# Substitutions in an antibody Fv against a Capnocytophaga lipocalin-like domain-containing protein

Target sequence: MKKLLVSLIFIILVSCNQQIKESDLQHLNGYWEIEKVVMPDKSTKEYKVNTTYDYIEIKNSEGFRKKVYPQLTGNFQTNDDSEVFKITKEDNVFKMNYKNGENQWTEILELVNETSFVVKNEANITYHYKKVKN

Starting Fv: VH: QVQLVQSGAEVKKPGASVKVSCKASGYTFTDHIMHWVRQAPGQGLEWMGRIDPEDGDTKYAPRLQDRVTMTRDTSTSTVYMELSSLRSEDTAVYYCARSEHFGMDYWGQGTTVTVSS VL: DVVMTQSPLSLPVTLGQPASISCKSSQSLYIFDGFHALNWFQQRPGQSPRRLIYWASNRDSGVPDRFSGSGSGTDFTLKISRVEAEDVGVYYCMQSVQAPYTFGQGTRLEIK

The site centers on the target's P40–D41 loop and the strand residues on either side: V37, M39, K42, S43, K45 and Y47. Target I125 and Y127 lie nearby. The heavy chain of the starting design engages the stretch from M39 to S43, while the light chain covers V37, M39, K45, Y47 and I125. Residues are numbered sequentially along each chain, without an antibody numbering scheme.

All structures and binding effects here are computed, and none has been tested experimentally.

## Light-chain F32W

The first candidate tries light-chain F32W, and predicted binding drops. In CDR-L1, F32 rests against target V37, M39, K45 and I125, a largely nonpolar surface if the hydrocarbon stem of the lysine is included. With tryptophan, the model finds no reliable pose for the complex. The larger ring may fit this patch poorly despite being hydrophobic.

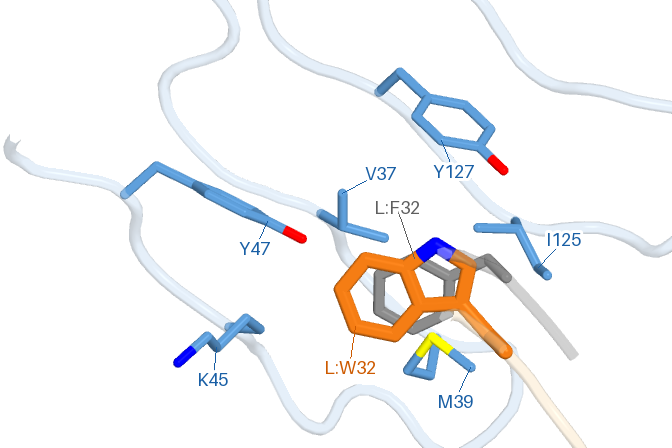
Light-chain F32W is shown with the old side chain in gray, the new one in orange, and target V37, M39, K45, Y47, I125 and Y127 in blue. The close-ups each come from a single predicted structure, whose polar contacts are dashed; the text follows the consensus of the predictions, so the two can differ.

## Light-chain F32P

Per the model, light-chain F32P probably lowers affinity for the target. The placement of this candidate is uncertain, so its contacts cannot be read. Proline is likely too short to span the patch that phenylalanine covers, and its constrained backbone may also reshape CDR-L1.

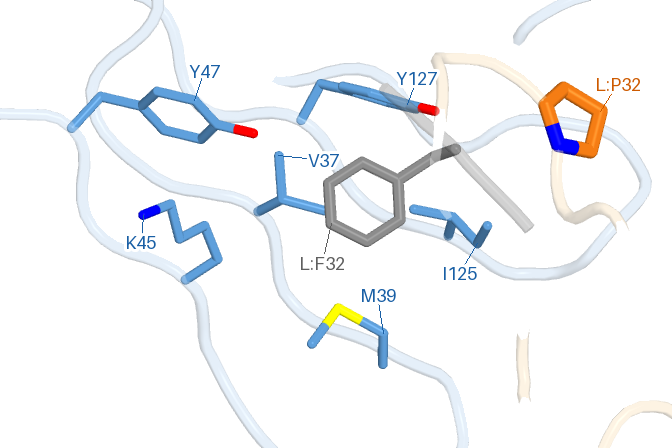
Light-chain F32P is laid onto the earlier design's pose, with target V37, M39, K45, Y47, I125 and Y127.

## Light-chain A37L

With the starting design still the baseline, light-chain A37L lowers predicted affinity. This CDR-L1 alanine has no consistent contact with the target, and the leucine variant yields no dependable pose. Contacts do not explain the loss, though the added bulk could disturb the antibody's own packing.

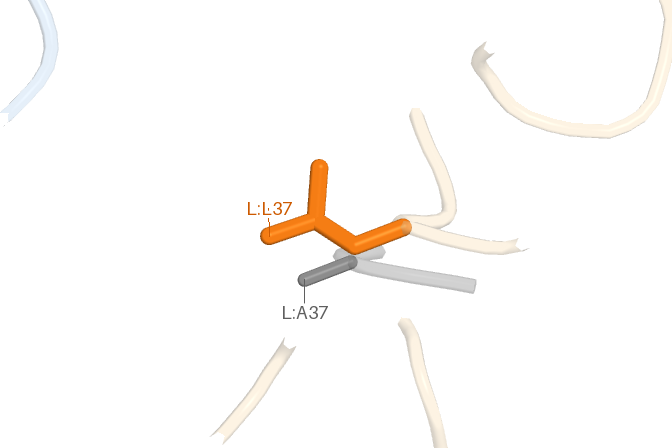
Light-chain A37L is shown with no target residue close enough to draw.

## Heavy-chain D52N

This candidate tries heavy-chain D52N, and binding falls in the model. D52, in CDR-H2, lies against target K42 and forms a salt bridge with it. Asparagine keeps roughly the same shape without the charge, and the complex is no longer placed with confidence. The comparison suggests that the negative charge is what matters here.

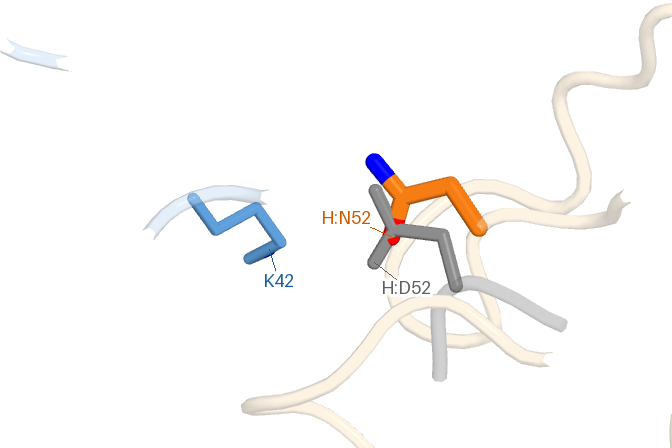
Heavy-chain D52N is shown beside target K42.

## Heavy-chain G103E

The model indicates that heavy-chain G103E probably weakens binding. G103, in CDR-H3, only grazes target D41, and the glutamate variant has no trustworthy pose. A long acidic side chain might crowd the loop or be repelled by that aspartate.

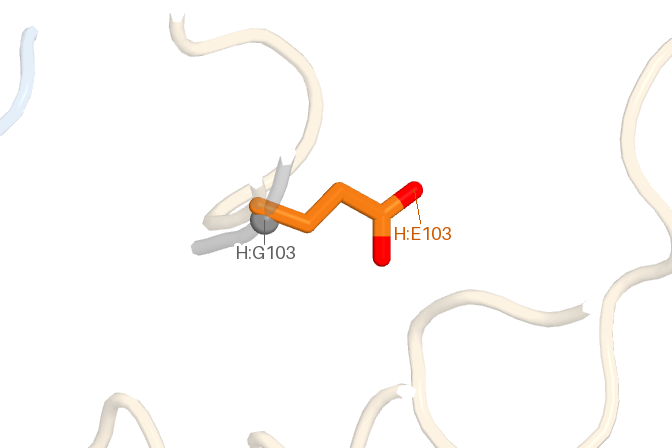
Heavy-chain G103E is shown with no target residue within drawing range.

## Light-chain D33S

Against the best design so far, light-chain D33S lowers predicted affinity sharply. D33, in CDR-L1, both hydrogen-bonds to target Y47 and packs against it. No reliable pose emerges with serine. Although it can form hydrogen bonds, serine is shorter and neutral, so it may lack both the reach and the acceptor strength of the carboxylate.

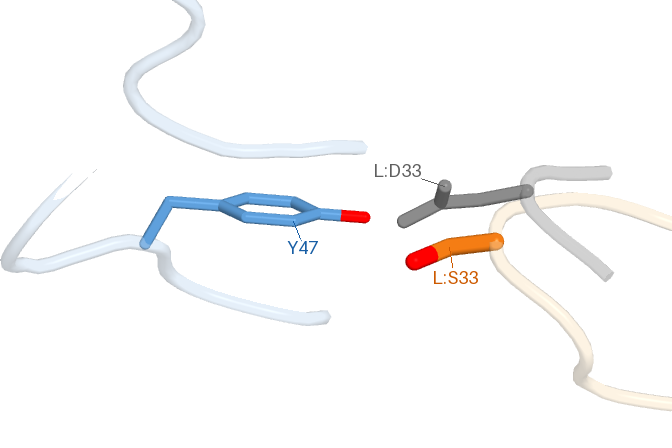
Light-chain D33S is shown beside target Y47.

## Heavy-chain E54R

With heavy-chain E54R, modeled binding drops. E54 joins heavy-chain D52 in forming salt bridges from CDR-H2 to target K42. Arginine reverses the charge and leaves the pose unresolved, plausibly because attraction to the lysine becomes repulsion. The starting design remains the best so far.

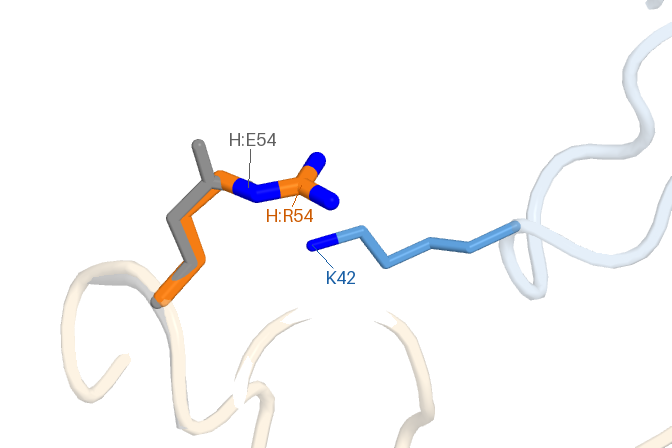
Heavy-chain E54R is laid onto the earlier design's pose, with target K42.

## Light-chain F35L

Per the model, light-chain F35L probably boosts affinity for the target. F35, in CDR-L1, makes only glancing contact with target K45 and Y47, and leucine brushes K45 alone. The new interaction appears at a neighbor: light-chain D33 gains a salt bridge to target K45. Removing the ring may give those charged side chains room to meet. F35L is carried forward.

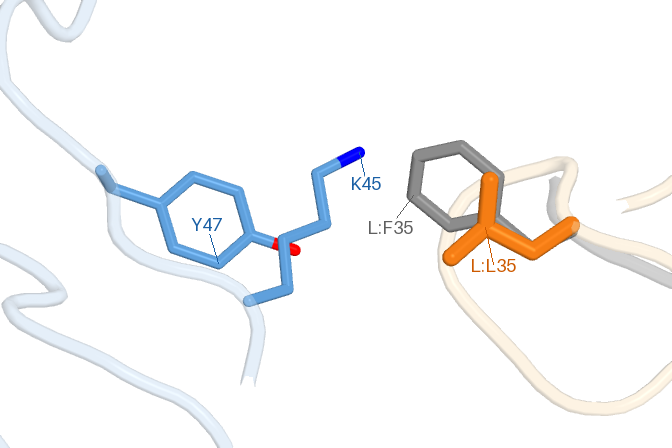
Light-chain F35L is shown with target K45 and Y47.

## Heavy-chain F102K

With the F35L design as the baseline, heavy-chain F102K greatly lowers predicted affinity. F102, in CDR-H3, sits against target M39 and P40 and makes a backbone hydrogen bond to target D41. The lysine variant cannot be placed reliably. Despite the nearby aspartate, the side chain here faces a mostly nonpolar surface, where burying a charge is likely costly.

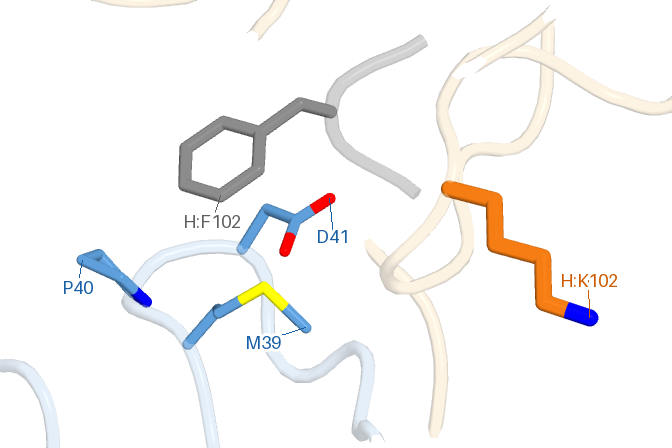
Heavy-chain F102K is laid onto the earlier design's pose, with target M39, P40 and D41.

## Heavy-chain F102L

This candidate tries heavy-chain F102L, and predicted binding rises by a wide margin. Leucine keeps the contact with target M39 and the backbone hydrogen bond to D41, while its other packing shifts from P40 to D41. Heavy-chain S99 now also packs against target D41, and light-chain F32 recovers the contact with target I125 seen in the starting design.

A smaller, flexible hydrophobic side chain may let both chains settle more closely onto the site. F102L joins light-chain F35L in the best design so far.

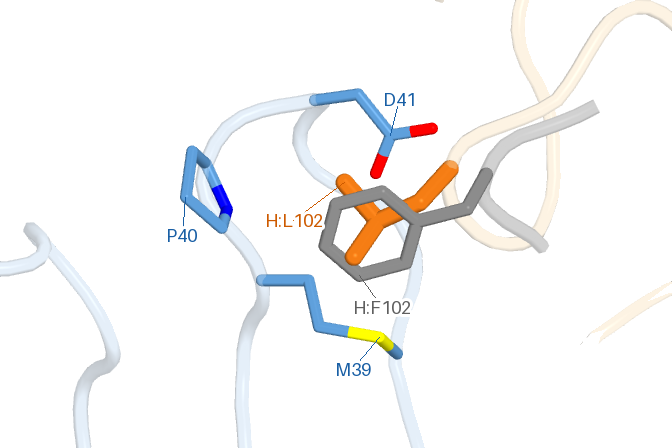
Heavy-chain F102L is shown with target M39, P40 and D41.

## Heavy-chain L102V

According to the model, heavy-chain L102V probably lowers affinity. Valine retains the contact with target M39 and the backbone hydrogen bond to D41, but it no longer packs against D41. Elsewhere, heavy-chain I33 loses its packing with target K42, as does light-chain W55 with target M39. The shorter, β-branched side chain appears to underfill the space and loosen the surrounding interface, so leucine stays.

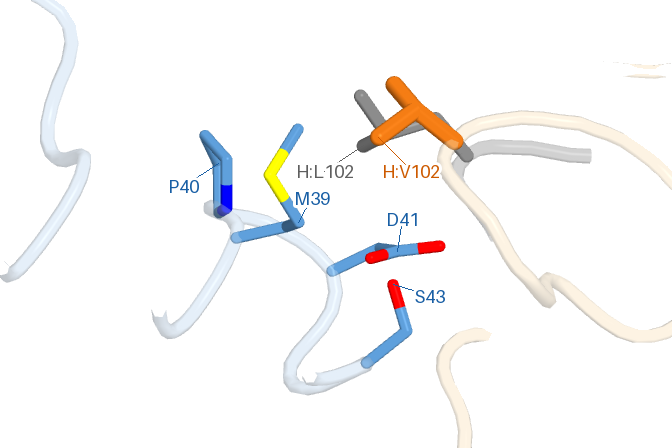
Heavy-chain L102V is shown with target M39, P40, D41 and S43.

## Heavy-chain G103S

Relative to the best design so far, heavy-chain G103S keeps predicted affinity near baseline. Like glycine, serine has only marginal contact with target D41. Heavy-chain L102 picks up a contact with target P40, without evident benefit. Read alongside G103E, which has a different parent design, this suggests that the position accepts a small neutral side chain more readily than a long acidic one. Glycine is retained.

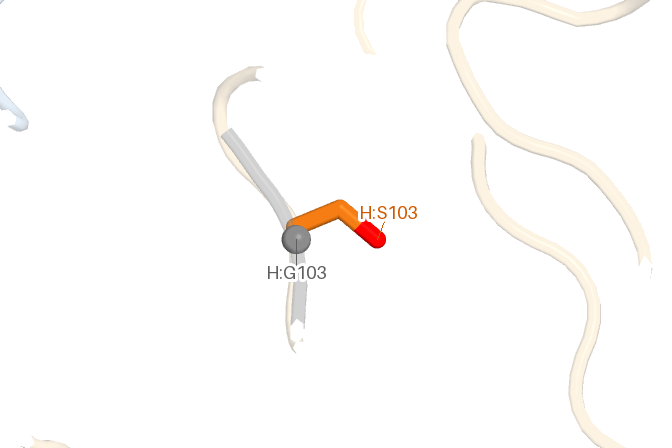
Heavy-chain G103S is shown with no target residue near enough to include.

## Heavy-chain L102Y

With heavy-chain L102Y, binding drops in the model. Tyrosine reproduces the phenylalanine pattern, lying against target M39 and P40 with the backbone hydrogen bond to D41 intact. Heavy-chain S99 stops packing against target D41, and light-chain F32 loses its packing with target K45. Both aromatic residues rank below leucine, which suggests that a ring is too bulky for the closest fit. The substitution is not kept.

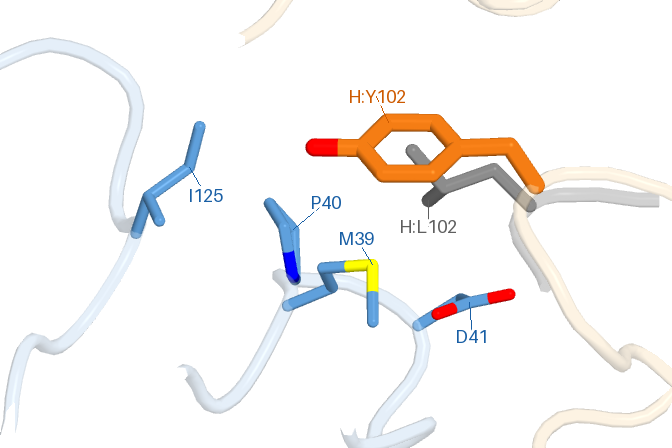
Heavy-chain L102Y is shown with target M39, P40, D41 and I125.

## Light-chain F32I

Per the model, light-chain F32I probably reduces affinity. Isoleucine still touches target V37 and M39 but gives up K45 and I125, and heavy-chain I33 no longer packs against target K42. Together with the tryptophan and proline candidates, this points to a need for phenylalanine's particular size and flat shape. F32 stays.

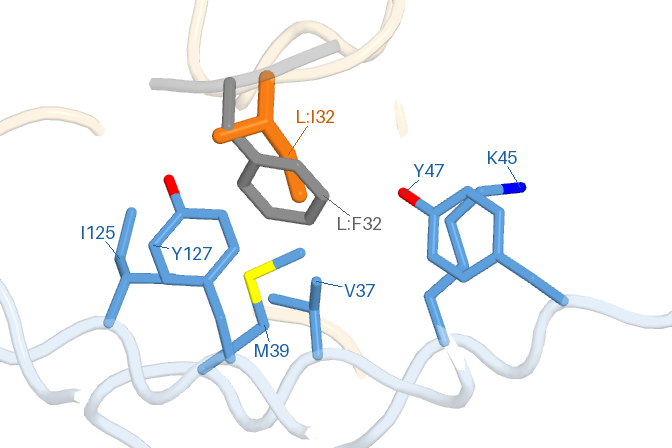
Light-chain F32I is shown with target V37, M39, K45, Y47, I125 and Y127.

## Light-chain F35L + heavy-chain F102L

The best design overall carries light-chain F35L + heavy-chain F102L. Its predicted binding is far better than that of the starting design, and its interface is modeled with confidence.

Final Fv: VH: QVQLVQSGAEVKKPGASVKVSCKASGYTFTDHIMHWVRQAPGQGLEWMGRIDPEDGDTKYAPRLQDRVTMTRDTSTSTVYMELSSLRSEDTAVYYCARSEHLGMDYWGQGTTVTVSS VL: DVVMTQSPLSLPVTLGQPASISCKSSQSLYIFDGLHALNWFQQRPGQSPRRLIYWASNRDSGVPDRFSGSGSGTDFTLKISRVEAEDVGVYYCMQSVQAPYTFGQGTRLEIK

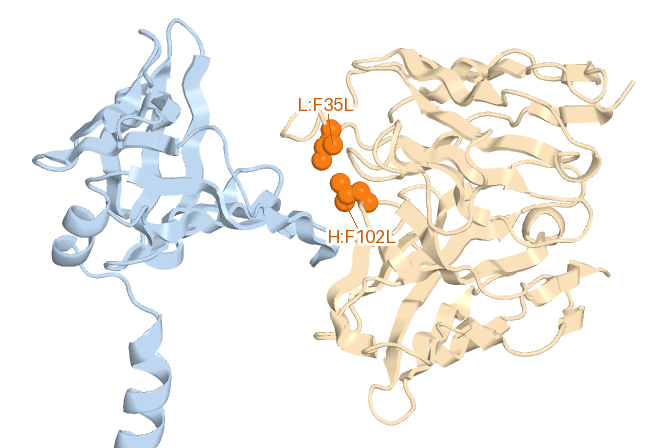
The whole final complex shows the target in pale blue and the binder in pale orange, with the side chains of light-chain F35L + heavy-chain F102L as orange spheres.

## What this target wants from a binder

The predictions favor acidic partners for the site's lysines: heavy-chain D52 and E54 for target K42, and light-chain D33 for target K45 as well as Y47. Removing or reversing these charges is disfavored, especially at D33. Heavy-chain T30, S99, H101 and L102 add hydrogen bonds along target D41 to S43, mostly involving the backbone.

Around target M39, they favor hydrophobic side chains of the appropriate size. Leucine leads at heavy-chain 102, ahead of valine and the aromatics tried, while lysine is strongly disfavored. Phenylalanine leads at light-chain 32, ahead of tryptophan, proline and isoleucine. Heavy-chain I33 and light-chain W55 supply further packing, although no candidate varies them.

At positions with little direct contact, the predictions favor modest size: leucine over phenylalanine at light-chain 35, alanine over leucine at light-chain 37, and glycine or serine at heavy-chain 103. Extra bulk at these positions, and glutamate at 103, are best avoided.